Nanobody edits against a DUF4440 domain-containing protein

The target was a DUF4440 domain-containing protein from Parapedobacter pyrenivorans.

Target sequence: MIVLTVVTMAMGCNTPNKAVVSEADVTAAVESFREVMLNPDQSAFEALFHEALTYGHSNGLVESQETCIASMVSGKFKFTGLTFSQQTIDIVGNTAIVRHELVGQTHDADKEPGEVHLKVMMVWVQDSGKLRLVARQAVKINS

Starting nanobody, numbered sequentially: DVQLQASGGGSVQAGGSLRLSCVASQNIDSFFSMGWYRQVPGSQRERVALIIDDGILYAGSVEGRFTISRDNAKNSIYLQMNNLKPEDSAVYYCRAFGSGDYWGQGTQVTVSS

Folding the sequences together gives this model.
């Protein structure tokens, strides 16, 4: 009589340090977003954006992840300068809510150079060990 | 505290190549992004290349000529610089950003015409 007992233990190795959302990681993600917005790139945006992203522009347009990347990479929406200020980060579980004021120099395709001053809300989520933007909305600040 | 040690700078003729290395004092898996920046005297630091998870971003002036890479086993990132031009002359800094914001001490690259 042979009794073979197979005990399978679901013991992982050390989990990545990104299992917990931290303010430092969110700060890094927001800075990386600022840098990619200034020099748009398909693969860099795909690393930052959740596939379920909804991206709200200050004029009320809402784009999906794919459409937003295409708009930025084509230069339909183009920033030539970006400054974030008054930034706050609130972490709720695996989610970070970021708010800041944005001053941007713009040169959208077929438009004159301009400047915008916006209040922005962003939602970042830790999904599968990666921190990604899942929602963004901007509104204009009237002078 | 994380220390970043940059090396591999030097002097080359235009058209030449250099490879920069940056070794971190701890595991680089924990950083959200890592990259290379450069600065000429009197100017602001400019981004040259950035790794964000699996995404890579290059400055337009270096795309096609420079290649950033990482080796997690060696806690290192590299910048392979080919077809160097005099305007690439600068101090090159590596950066790691995530659980803190850390900069290397810089390595000088000088490209003569």
């Amino acid at each position: 009589m042979i009794v073979l007992t197979v005990v399978t233990m679901a013991m992982g190795c050390n989990t990545p340090n990104k299992a917990v959302v931290s303010e430092a990681d969110v700060t890094a993600a927001v800075e990386s977003f600022r840098e990619v917005m200034l020099n748009p790139d398909q693969s860099a945006f795909e690393a930052l954006f959740h596939e379920a992203l909804t991206y709200g522009h200050s004029n009320g347009l809402v784009e999906s992840q794919e459409t937003c990347i295409a708009s930025m990479v084509s230069g339909k929406f183009k920033f030539t300068g970006l400054t974030f200020s008054q930034q706050t980060i609130d972490i709720v579980g695996n989610t970070a809510i970021v708010r800041h004021e944005l001053v941007g120099q713009t040169h959208d395709a077929d438009k004159e150079p301009g400047e915008v001053h916006l209040k922005v809300m962003m939602v970042w989520v830790q999904d599968s060990g990666k921190l990604r933007l899942v929602a963004r909305q901007a509104v204009k600040i009237n002078s | 505290d994380v220390q970043l040690q940059a090396s591999g700078g030097g002097s080359v003729q235009a058209g030449g190549s250099l490879r920069l290395s940056c070794v971190a004092s701890q595991n680089i898996d924990s950083f959200f992004s890592m990259g290379w920046y450069r600065q000429v005297p009197g100017s602001q630091r400019e981004r040259v290349a950035l790794i964000i998870d699996d995404g890579i971003l290059y400055a337009g002036s270096v795309e096609g000529r420079f290649t950033i890479s990482r080796d997690n086993a060696k806690n290192s990132i590299y910048l392979q610089m080919n077809n160097l031009k005099p305007e690439d002359s600068a101090v090159y800094y590596c950066r790691a950003f995530g659980s803190g914001d850390y900069w290397g001490q810089g390595t000088q690259v000088t490209v003569s015409s």

All structures and outcomes were computed, so statements about binding describe the predicted quality of an interface and were never checked by experiment.

Trial 1 made the binder edits G55R, L57V, F97L and G98S. L57 had rested on target V36, N39 and D41, and F97 on T27, A28 and E31, while both glycines only grazed the target. Predicted affinity increased greatly, and the variant became the parent, the best design so far and the basis for further edits. R55 formed a salt bridge with target E46, V57 met D41, S43 and A44, L97 met E31 and S32, and S98 stayed marginal. The smaller side chains at 57 and 97 may have fitted the helices better, but this trial isolated no edit.

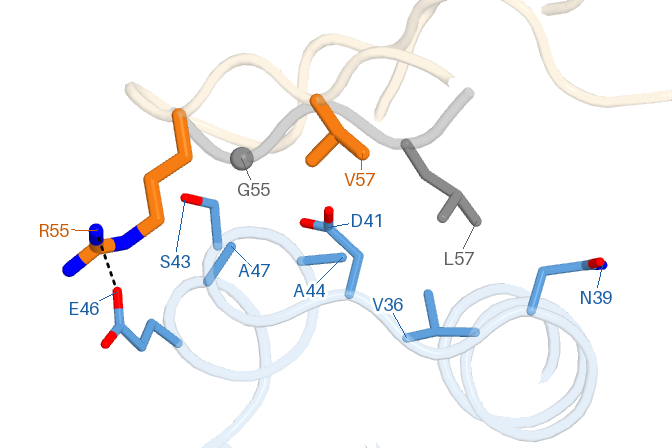
Binder edits L57V and G55R near target D41, S43, A44 and E46, with old side chains gray, new ones orange and target residues blue. Dashes in these pictures mark polar contacts in a single prediction; the text goes by what most predictions agree on, which may be fewer bonds.

Trial 2 combined I52M, D54H, R55I and L97K. In the parent, I52 lay against target A44 and A47, D54 and R55 paired with target K130 and E46 respectively, and L97 touched E31 and S32. The variant was far inferior by the score. It could not be placed reliably, so the removal of two salt bridges was only one possible cause.

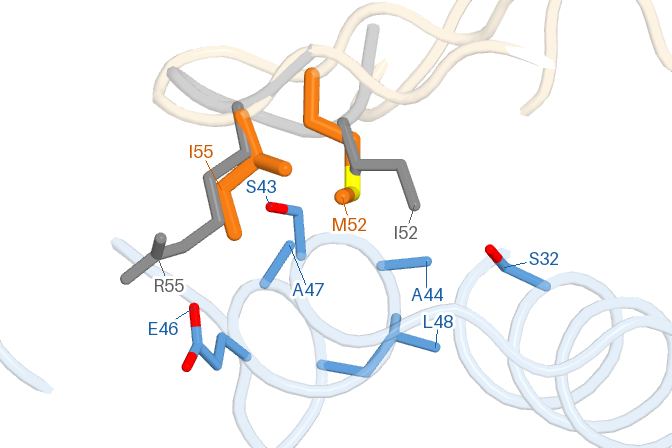
R55I and I52M, overlaid on the parent's pose, near target A44, E46 and A47.

Trial 3 tested L97I, where leucine touched target E31 and S32. Predicted affinity decreased. Isoleucine contacted A28 and E31 instead, and its branching next to the backbone may have suited this helix surface less well.

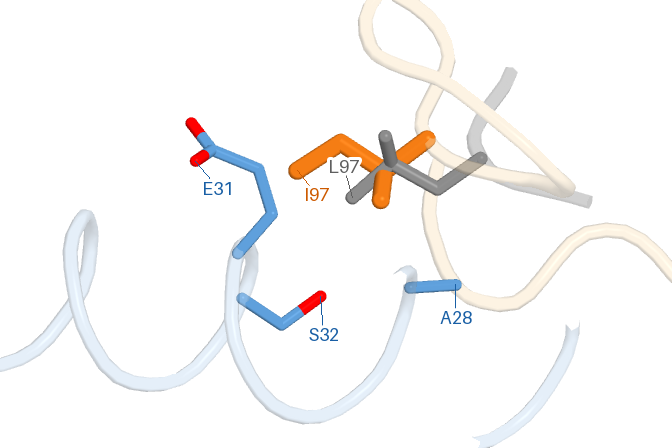
L97I beside target A28, E31 and S32.

In trial 4, V57L replaced the valine lying against target D41, S43 and A44. Predicted affinity decreased sharply, and no dependable pose emerged. Leucine was probably too bulky in this parent, suggesting that L57V had contributed in trial 1.

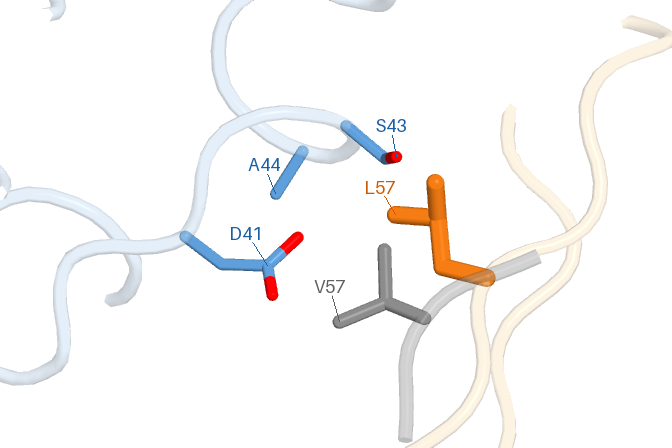
V57L beside target D41, S43 and A44.

Trial 5 introduced F32Y, L50H, I56F and L97Y. Binder F32 had covered target A28, A29, S32 and L48, and L97 had touched E31 and S32, whereas I56 only brushed S43 and L50 had no lasting contact. By the score, the result was far inferior. Larger aromatic groups may have crowded the interface, but there was no trustworthy pose to confirm this.

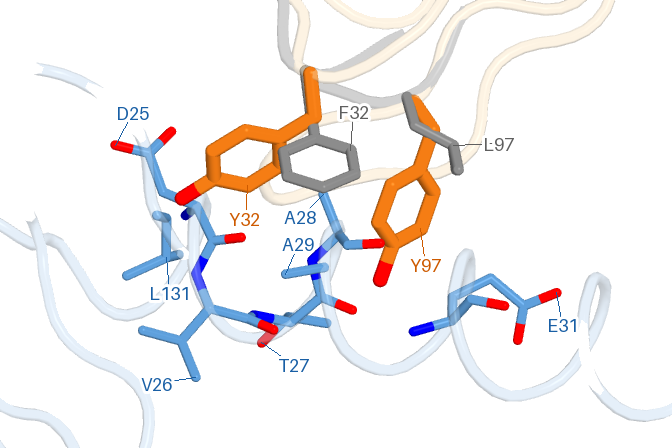
F32Y and L97Y, overlaid on the parent's pose, near target A28, A29, E31 and L131.

Trial 6, R55A, removed an arginine that lay against target E46 and A47 and formed a salt bridge with E46. Predicted affinity was essentially unchanged, and the parent was kept. Alanine scarcely reached A47, while binder R95 gained a salt bridge to target E35. The E46 pairing thus appeared dispensable or readily compensated.

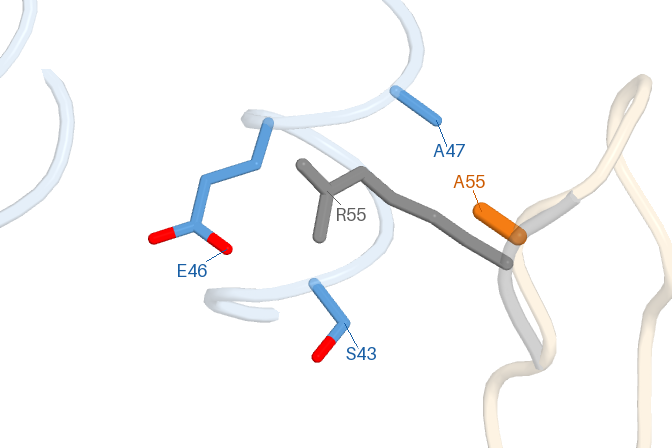
R55A beside target S43, E46 and A47.

Trial 7 replaced the same E46-paired arginine through R55K. The variant was level with the parent by the score and was not adopted. Lysine touched target A47 without forming the bridge, again suggesting that this pairing added little.

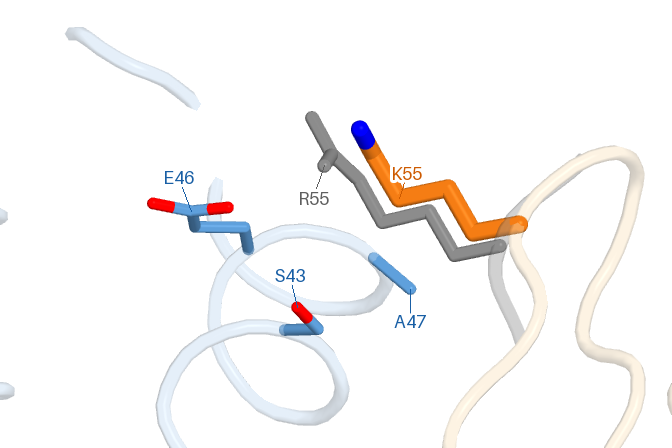
R55K beside target S43, E46 and A47.

Trial 8 made S33N in CDR1, where serine had no persistent target contact. A large increase in predicted affinity made this the new parent. Asparagine rested on target S32 and hydrogen-bonded to S32 and E35. Binder I52 also gained contact with target L48, while V57 lost S43 and A44. The longer polar side chain plausibly helped by reaching E35 in this pose, although the surrounding adjustments may also have mattered.

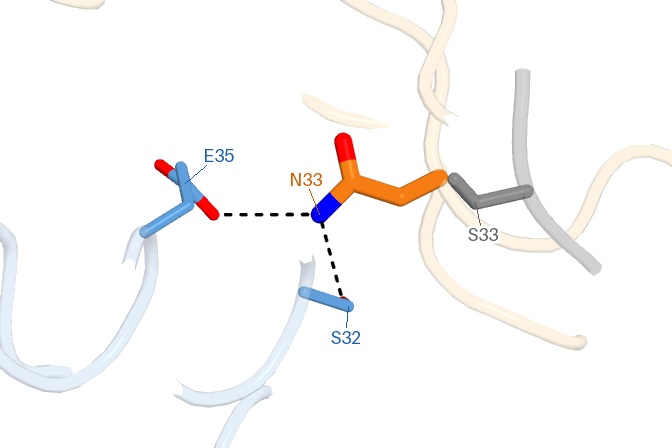
S33N beside target S32 and E35.

Trial 9 made M34V at the neighbouring position, which likewise lacked a stable target contact. The variant was superior by the score and was carried forward. Valine also stayed off the target, but the pose shifted. Binder F32 exchanged target S32 for A28, A29 and L131, and N33 lost its packing against S32 and its hydrogen bond to E35. The benefit was probably indirect, arising from a repositioned CDR1.

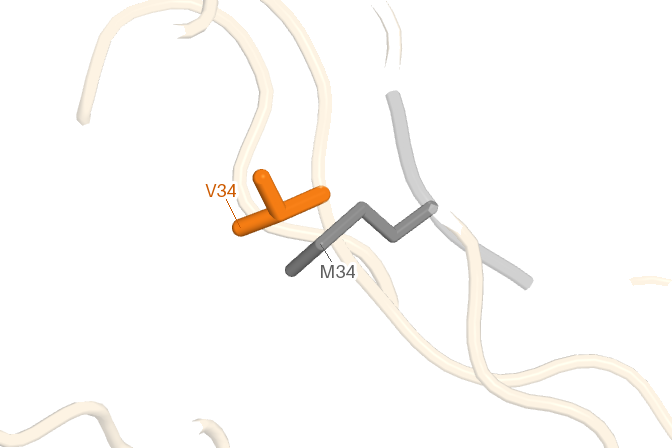
M34V, with no target residue near enough to draw.

In trial 10, D53Q altered a CDR2 aspartate that touched target K130 and hydrogen-bonded to the L131 backbone. Predicted affinity increased, and the edit was retained. Glutamine kept both contacts and added a hydrogen bond to the target A47 backbone, probably because its amide reaches farther and can donate hydrogen bonds. Binder D54 and R55 gained salt bridges to target R132 and E46 respectively, although binder Y37 lost its hold on E35.

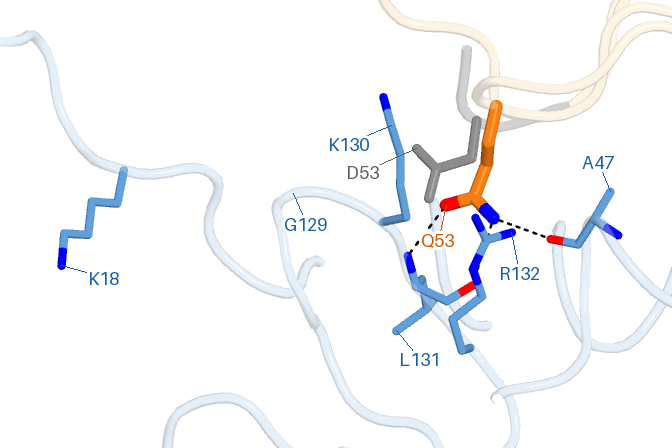
D53Q beside target A47, K130, L131 and R132.

Trial 11, R55E, reversed the charge of the residue contacting target S43, E46 and A47. Predicted affinity held steady, and the parent remained. Glutamate paired with target K130 and R132, but binder D54 lost its contacts with both, and Q53 lost its bond to A47. These gains and losses apparently cancelled.

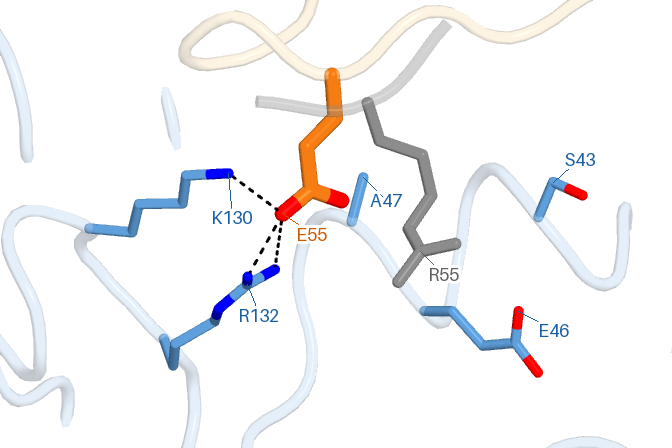
R55E among target E46, A47, K130 and R132.

Trial 12 combined R55S, V57I, L97E and S99W. R55 had paired with target E46, V57 had touched S43 and A44, L97 had touched A28 and E31, and S99 had met A24. The variant proved far inferior by the score. It was modelled on a different surface, with S55 at target K76, I57 grazing A70 and S74, and W99 on V62. E97 hydrogen-bonded to target S64 and T67 but lay near the like-charged E63. A glutamate facing target E31 may have disfavoured the original site, although no edit was isolated.

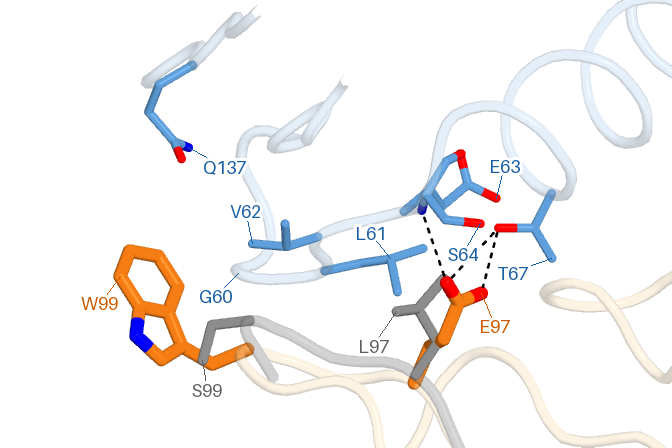
L97E and S99W near target V62, E63, S64 and T67, with the parent overlaid on the new pose.

Trial 13 made N33S, I56L, S98T and D101S. N33 had hydrogen-bonded to target S32, I56 had brushed S43, S98 had brushed A24 and A28, and D101 had sat near the similarly charged E35. The score did not separate the variant from the parent, which was kept. S33 and S101 made no lasting contacts, and L56 and T98 remained peripheral. Having already lost its E35 bond, N33 may have mattered less by then, or relief of charge repulsion may have offset its removal.

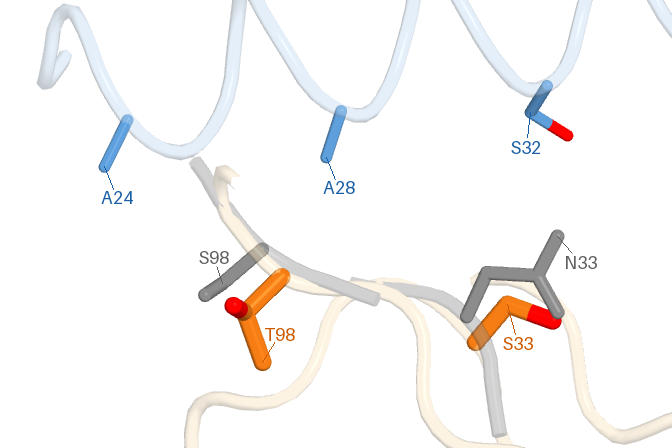
S98T and N33S beside target A24, A28 and S32.

Trial 14 introduced F32M, Q53D, R55S and S99Y. Binder F32 had covered target D25, A28, A29, L48 and L131, and Q53 had bonded to the A47 and L131 backbones. R55 had paired with target E46, and S99 had touched A24. Predicted affinity decreased greatly, and the placement was uncertain. Losing the aromatic ring and undoing D53Q were plausible but inseparable causes.

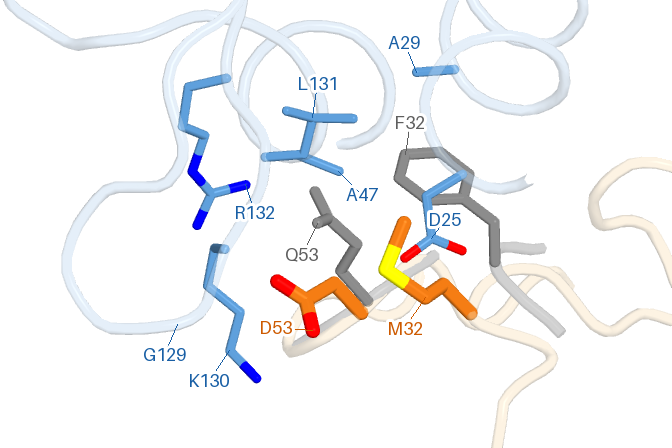
F32M and Q53D, overlaid on the parent's pose, near target D25, A29, A47 and L131.

Trial 15 tested N33L, where asparagine hydrogen-bonded to target S32. No appreciable change in predicted affinity followed, and asparagine stayed. Leucine only skimmed S32, suggesting that this hydrogen bond alone contributed little.

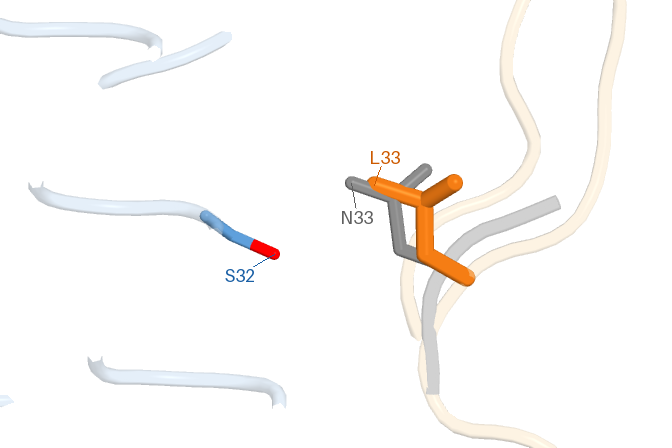
N33L beside target S32.

In trial 16, R95V replaced the CDR3 arginine that formed a salt bridge with target E35. The variant was inferior by the score. Valine made no sustained target contact, and binder D54 lost its bridge to target R132. Binder Y37 regained a hydrogen bond to E35, which apparently could not replace the charge pairing.

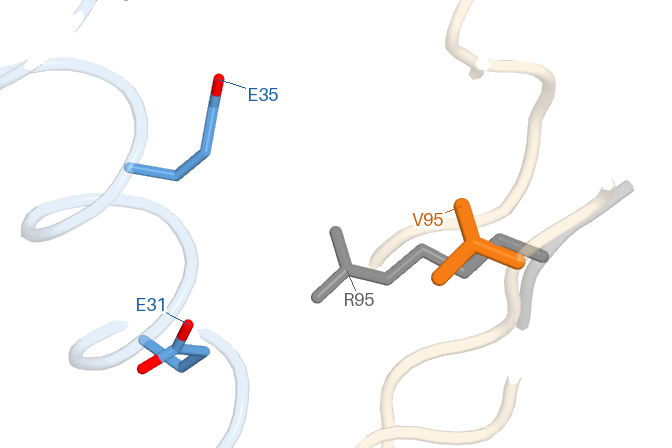
R95V beside target E31 and E35.

The best design came from trial 10 and carried S33N, M34V, D53Q, G55R, L57V, F97L and G98S. It was far superior to the start by the score, and its interface was predicted with confidence.

Final sequence: DVQLQASGGGSVQAGGSLRLSCVASQNIDSFFNVGWYRQVPGSQRERVALIIQDRIVYAGSVEGRFTISRDNAKNSIYLQMNNLKPEDSAVYYCRALSSGDYWGQGTQVTVSS

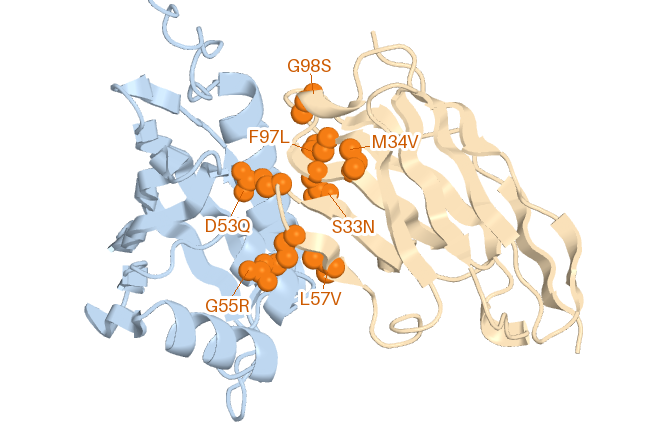
The final complex, with the target pale blue, the binder pale orange and side chains differing from the start as orange spheres.

Overall, the predictions favoured a binder with a compact valine at 57 against target S43 and A44, leucine at 97 against A28 and E31, glutamine at 53 reaching the A47 and L131 backbones, and arginine at 95 opposite E35. Binder F32 covered a largely nonpolar patch, apparently assisted by valine at 34, although it was never edited alone. Asparagine at 33 helped greatly before the pose shifted but was replaceable afterwards, and position 55 tolerated alanine or either charge. The predictions disfavoured leucine at 57, isoleucine at 97 and valine at 95, as well as the combinations that replaced F32 or put a charge at 97.